Biochemist: What surface does the binder cover on its target, immunity protein 35 of a polymorphic toxin system?

Structural biologist: Mostly a helical face where hydrophobic side chains sit among charged ones, along with a neighboring strand and loop. The binder, a 72-residue miniprotein, lays its second helix across it. All the structures and outcomes we discuss are computed, and none is measured.

Biochemist: The target sequence is: MIRRKNALLETALACVERGIPVQAATISCDPAGDWISDVEAVHAVWDVDEPPNLAITSCPAVAVWRLPRIVGAYGKRRYEQQRPGVWPPTMKLPDGDWITCTLQPDGDLGPLATGVEYIASGTPVVIPPSTTADGRLLWDGSKFPLHPLPSADAVLSEVLVAEQEYVELHGQLG

The starting binder is: MSPQEYLEKIKEQMEEIFAELEEVGEEIKASGGEAAERLHLAFQFWLALVKSDLRQKYLEFADKVKDELEKQ

Predicted structure:
Amino acid sequence: MIRRKNALLETALACVERGIPVQAATISCDPAGDWISDVEAVHAVWDVDEPPNLAITSCPAVAVWRLPRIVGAYGKRRYEQQRPGVWPPTMKLPDGDWITCTLQPDGDLGPLATGVEYIASGTPVVIPPSTTADGRLLWDGSKFPLHPLPSADAVLSEVLVAEQEYVELHGQLG
Amino acid sequence: MSPQEYLEKIKEQMEEIFAELEEVGEEIKASGGEAAERLHLAFQFWLALVKSDLRQKYLEFADKVKDELEKQ
Repeated sequence: MIRRKNALLETALACVERGIPVQAATISCDPAGDWISDVEAVHAVWDVDEPPNLAITSCPAVAVWRLPRIVGAYGKRRYEQQRPGVWPPTMKLPDGDWITCTLQPDGDLGPLATGVEYIASGTPVVIPPSTTADGRLLWDGSKFPLHPLPSADAVLSEVLVAEQEYVELHGQLG
Repeated sequence: MSPQEYLEKIKEQMEEIFAELEEVGEEIKASGGEAAERLHLAFQFWLALVKSDLRQKYLEFADKVKDELEKQ
């Protein structure tokens, strides 16, 4: 079998070049090594015939958020109507929740929409082009980490307002 | 036409349908009144979910096509 271009290696390199640490993960998304921040270590782990899955974590260069599907979709609608820019890189989990990547907030965000969570630094998030037991992960929108990330403030404020609009339209059944 | 060109055409057609549906939403809003505003907002919520779901299905299909082409 002739080895094709290694997308996992390319993604891991792009991450560490941008200050985003990476970690090897299993098909079950369990950690399979230490956090890596340098190019030589990335090559040692991913420049192989059967590279492992790839995880990132929230860090100064990227905030990783979990959004419920519904508030994500409503927020994306508002965001795209008011901004010509691209919605941040987002992947869907098997349960339907979204994982969305932004810049870190400039200060306190205030309240978040229901179910929106910051994924704490140190918590691994397996990302495309990893293939998990539930199938291949795919980015919707901008390709992470190559494209610039929007601010968390810009994204999450639209998600919160969209939730408020939904609740007002449908009463307390939001 | 290559498979990649067909994938792009399918994406363009899908997005064109979304744009046409957005236009219907604007017609609803333009009819005026409280009921039209509520229907417009409800339509917008429904459309946001439809667009999200269909775009995901397109991504999954496009990924499978690209995967098969790389095996050639």

What does the variant Gln44Tyr/Gln56Asp/Glu70Gly do?

Structural biologist: It is predicted to bind far worse. In the starting design, the binder's Gln44 lies against target Arg77, its Gln56 rests on target Lys92, and its Glu70 forms a salt bridge with target Arg4. Glycine gives up that charge and tends to destabilize helices, while tyrosine adds bulk. The variant has no reliable placement on the target, though, so its contacts are unknown and the blame is unassigned.

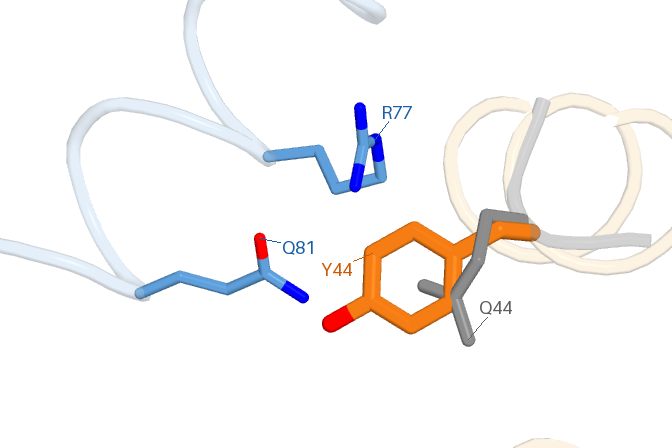
Gln44Tyr near target Arg77 and Gln81, overlaid on the starting pose, with the old side chain gray, the new one orange and target residues blue. In every panel, a dashed line is a polar contact in that particular model; some don't hold up in repeat predictions, and the text doesn't count them.

Biochemist: What about Gln44Glu/Leu49Tyr/Leu59Val?

Structural biologist: The modelled interaction gets much weaker, again without a dependable pose. The binder's Leu49 normally sits against target Ile70 and Tyr74, and its Leu59 touches target Asp140. Tyrosine may be too large for the first site, and valine is shorter than leucine and less suited to a helix. Either could mask whatever Glu44 does.

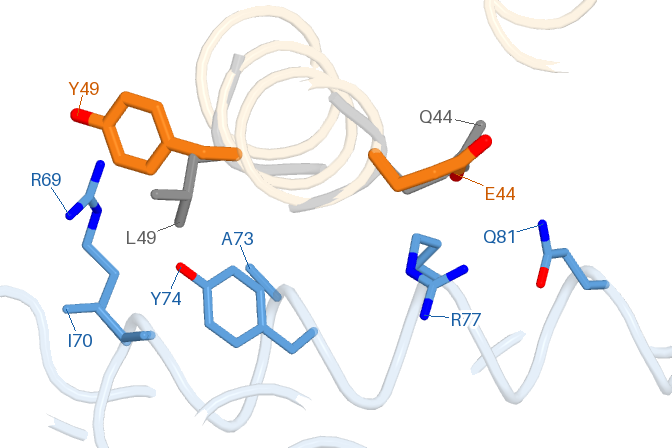
Leu49Tyr and Gln44Glu, overlaid on the starting pose, near target Ile70, Tyr74 and Arg77.

Biochemist: And Gln44Glu/Arg55Glu?

Structural biologist: That pair is predicted to improve binding greatly. On the binder, Gln44 only leaned on target Arg77, whereas Glu44 forms a salt bridge with it and contacts target Tyr74. Arg55 held a positive charge near target Lys76, and Glu55 turns that repulsion into a salt bridge, despite lying near the target's acidic Asp140. The surroundings adjust too: binder Glu22, on the first helix, pairs with Arg77, and binder Phe45 trades target Leu169 for Ile70. Better charge matching is the likely explanation, though the two mutations are not separated here. This becomes the current lead.

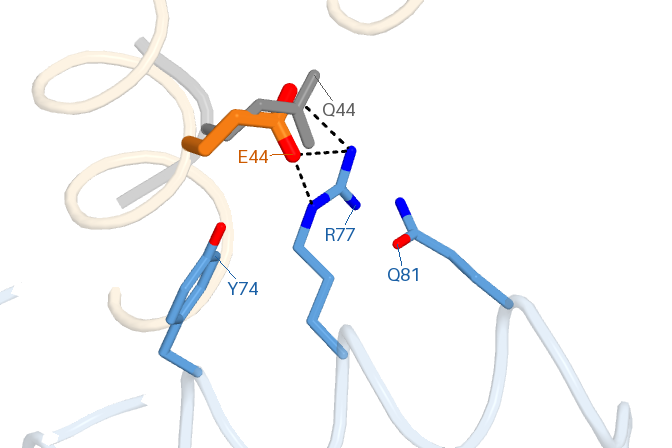
Gln44Glu beside target Tyr74, Arg77 and Gln81.

Biochemist: On that lead, how does Leu59Glu/Asp63Glu fare?

Structural biologist: It is computed to be unfavorable. At binder position 63, glutamate keeps aspartate's salt bridge to target Arg136 and its contact with target Leu138. At 59, leucine rested on target Asp140, but glutamate only grazes Leu138. I suspect the lost packing, and an acid is an awkward neighbor for Asp140.

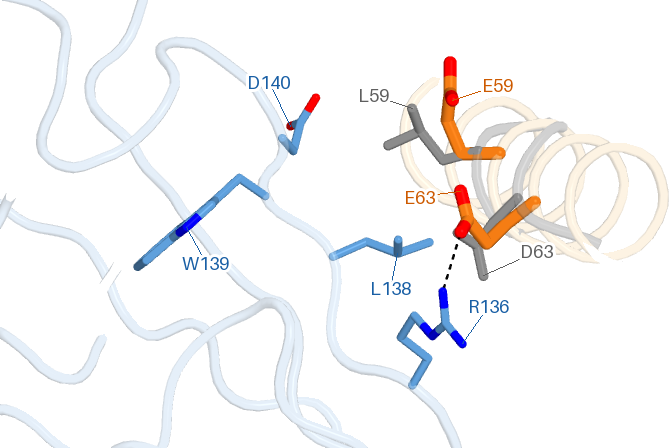
Asp63Glu and Leu59Glu near target Arg136, Leu138 and Asp140.

Biochemist: What happens with Glu22Ala/Asp53Lys/Glu70Asp?

Structural biologist: This variant is predicted to impair binding severely, and it finds no convincing pose. In the lead, binder Glu22 pairs with target Arg77 and binder Asp53 with target Arg69. Alanine cannot make the first salt bridge, and lysine would confront Arg69 with a like charge. Binder Glu70 hardly reaches target Arg4 in this lead, so shortening it seems the lesser suspect.

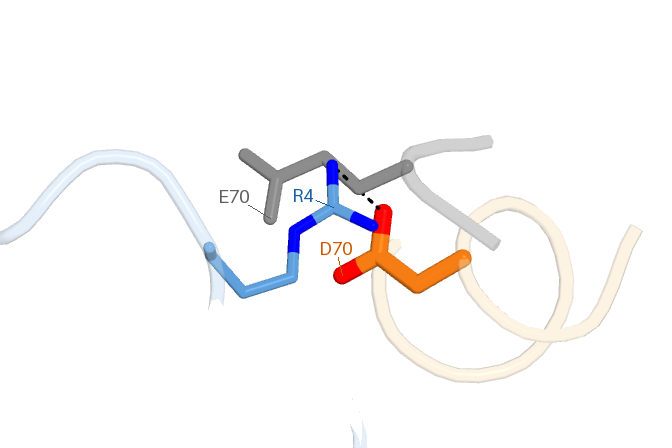
Glu70Asp with target Arg4.

Biochemist: How about Glu60His/Phe61Leu/Lys66Glu?

Structural biologist: It is predicted to bind better, although the contacts don't explain why. The binder's His60 lies on target Leu138, just as Glu60 did, and positions 61 and 66 make no lasting contact before or after. Binder Asp67 even loses a salt bridge to target Arg136. The benefit could come from the binder's own fold or its more negative charge, but that is conjecture. All three mutations are carried into the current lead.

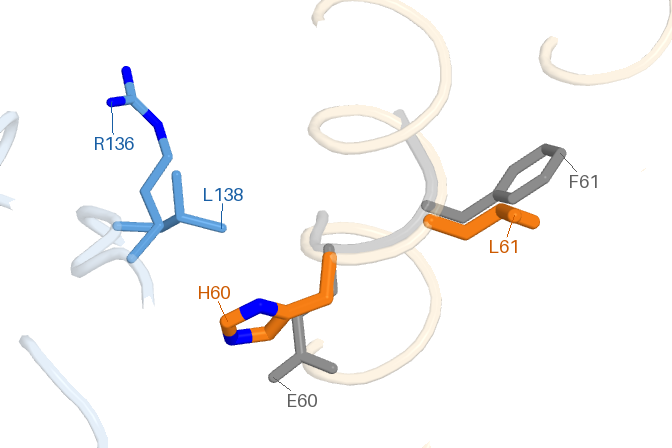
Glu60His and Phe61Leu with target Arg136 and Leu138.

Biochemist: What does Ser52Ala/Gln56Asn change?

Structural biologist: Predicted binding is about the same. The binder's Ser52 hydrogen-bonds to target Lys92. Alanine has no hydroxyl, but makes a backbone hydrogen bond with that lysine and touches target Trp98. Binder Asn56 rests on Lys92 as the glutamine did. This patch seems to tolerate conservative swaps, and the lead stays as it is.

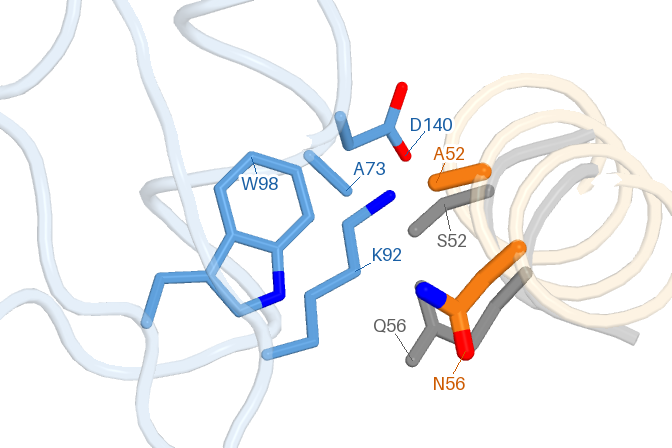
Ser52Ala and Gln56Asn near target Lys92, Trp98 and Asp140.

Biochemist: And Glu44Leu/Asp53Asn/Glu70Lys?

Structural biologist: The modelled interaction gets weaker. Each mutation removes a binder acid that pairs with a target arginine in the current lead: Glu44 with Arg77, Asp53 with Arg69, and Glu70 with Arg4. Leu44 still lies against Arg77, but Asn53 and Lys70 make no stable contact, and binder Leu47 and Ala48 slip off Arg77. Binder Asp67 regains target Arg136, apparently too little to make up for these losses.

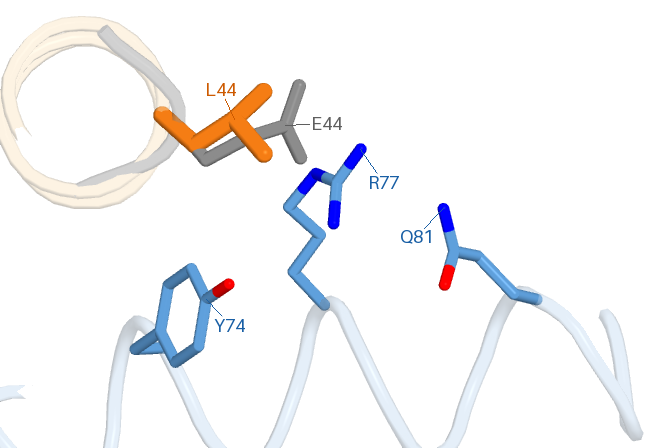
Glu44Leu beside target Tyr74, Arg77 and Gln81.

Biochemist: What comes of Glu44Arg/Leu49Ala?

Structural biologist: It is computed to be strongly unfavorable. The binder's Arg44 hydrogen-bonds to target Tyr74, but replaces a salt bridge with a positive charge close to target Arg77 and Arg78. Binder Leu49 nestled against target Arg69, Ile70 and Ala73, while alanine only brushes Arg69 and Ala73. Repulsion and lost hydrophobic contact could both contribute.

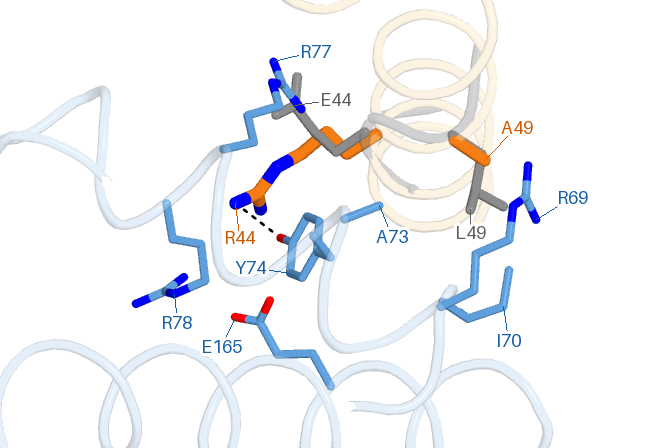
Glu44Arg and Leu49Ala near target Arg69, Ile70, Ala73, Tyr74, Arg77 and Arg78.

Biochemist: How does Ala48Trp/Leu59Ser/His60Met do?

Structural biologist: It is predicted to bind much worse, with no trustworthy pose to inspect. In the lead, binder Ala48 fits against target Ala73, Tyr74 and Arg77, where tryptophan probably lacks room. Serine would also give up much of binder Leu59's packing on target Leu138 and Asp140. The effect of Met60, replacing a histidine that touches Leu138, can't be separated from those.

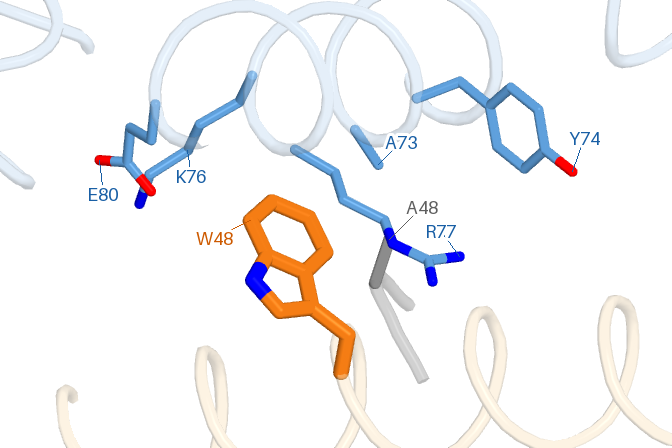
Ala48Trp near target Ala73, Tyr74, Lys76 and Arg77.

Biochemist: What about Glu22Gln/Leu49Glu?

Structural biologist: This pair is predicted to impair binding. At binder position 22, the salt bridge to target Arg77 becomes a neutral hydrogen bond. Binder Glu49 gains a salt bridge to target Arg69 but gives up leucine's packing, including that on target Ile70 and Ala73. I infer that a new charge pair is a poor trade for that hydrophobic fit, though Gln22 may share the cost.

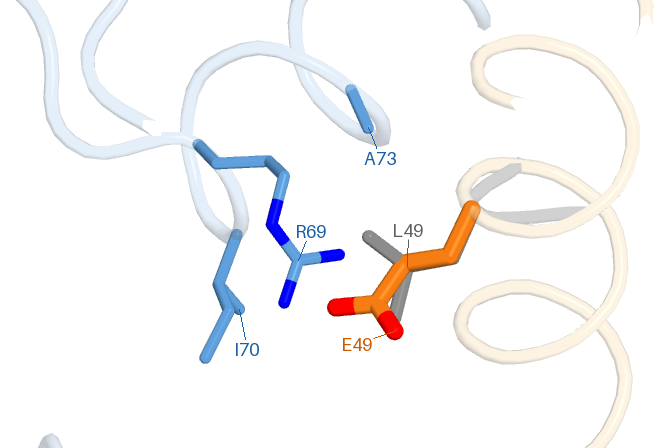
Leu49Glu beside target Arg69, Ile70 and Ala73.

Biochemist: And Phe45Ala/Glu55Leu/Leu59Met?

Structural biologist: The modelled interaction gets far weaker, and the binder's position becomes uncertain. Its Phe45 normally sits among target Ile70, Tyr74, Glu165 and Tyr166, a space that alanine cannot fill. Leu55 also forfeits the salt bridge to target Lys76. Methionine at 59 is chemically the mildest change, but nothing here isolates it.

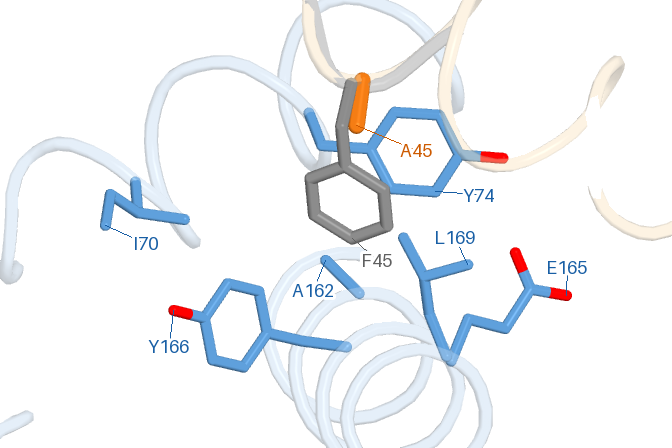
Phe45Ala, overlaid on the lead's pose, among target Ile70, Tyr74, Glu165, Tyr166 and Leu169.

Biochemist: What is the outcome for Glu22Asp/Glu44Gln/Gln56Asn?

Structural biologist: Predicted binding is essentially unchanged, so the lead is kept. On the binder, Asp22 preserves the salt bridge to target Arg77, Gln44 hydrogen-bonds to that arginine and stays against target Tyr74, and Asn56 still touches target Lys92. So position 44 seems not to need a charge here. That hints that Arg55Glu supplied much of the earlier gain, although it never appears alone.

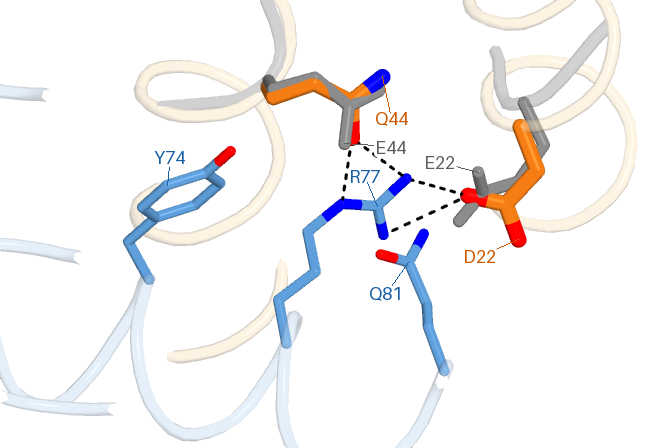
Glu44Gln and Glu22Asp near target Tyr74, Arg77 and Gln81.

Biochemist: How does Leu41Ser/Lys51Leu turn out?

Structural biologist: It is computed to be highly unfavorable. The binder's Leu41 covers target Tyr74, Glu165 and Leu169, whereas serine only skims Leu169. Replacing binder Lys51 removes a like charge near target Arg77, which ought to help, and binder Asp63 and Asp67 pick up salt bridges to target Arg3. That makes the lost packing at 41 the likelier cause.

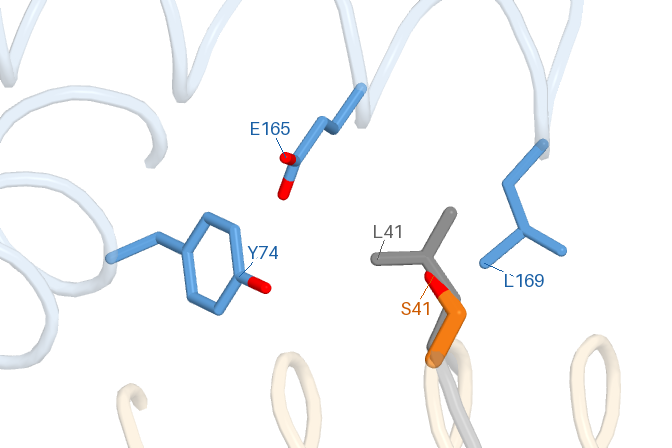
Leu41Ser beside target Tyr74, Glu165 and Leu169.

Biochemist: And Leu41Tyr/Asp53Asn?

Structural biologist: It is predicted to bind far worse. Although larger than leucine, binder Tyr41 keeps only target Leu169, losing Tyr74 and Glu165. Binder Asn53 drops the salt bridge to target Arg69, binder Leu49 leaves Arg69 and Ala73, and binder Arg38 loses its hydrogen bond to the Leu169 backbone. Shape probably matters at 41, but the missing acid may account for part of the decline.

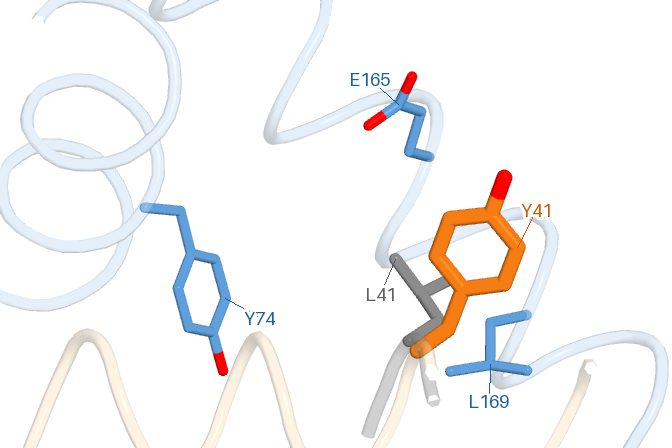
Leu41Tyr beside target Tyr74, Glu165 and Leu169.

Biochemist: Which design is best overall?

Structural biologist: The one carrying Gln44Glu/Arg55Glu/Glu60His/Phe61Leu/Lys66Glu. It is predicted to bind far better than the start, and its interface is modelled with confidence.

Its sequence is: MSPQEYLEKIKEQMEEIFAELEEVGEEIKASGGEAAERLHLAFEFWLALVKSDLEQKYLHLADKVEDELEKQ

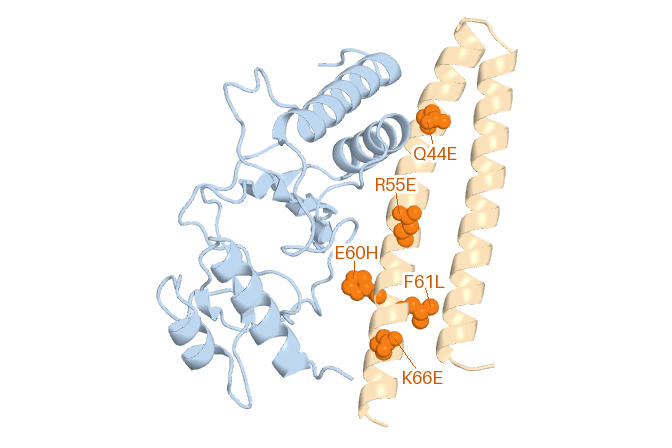
The final complex, with the target pale blue, the binder pale orange and side chains that differ from the start as orange spheres.

Biochemist: So what does this target want from a binder?

Structural biologist: The predictions favor a closely fitted hydrophobic core flanked by acids, with the caution that every variant combines mutations. The core is the binder's Leu41, Phe45, small Ala48 and Leu49, set against target Ile70, Ala73, Tyr74, Tyr166 and Leu169. Further along, binder Leu59 covers target Leu138 and Asp140.

Around that, they favor acids at binder position 55 for target Lys76, 53 for Arg69, 22 for Arg77, and 63, 67 and 70 for Arg4, with 63 also reaching Arg136. Binder position 44 accepts glutamate or glutamine, and 52 and 56 tolerate conservative changes. They argue against positive charges at 44, 53 or 55, against shrinking the core or making it polar, and against large aromatic rings at 41, 48 or 49.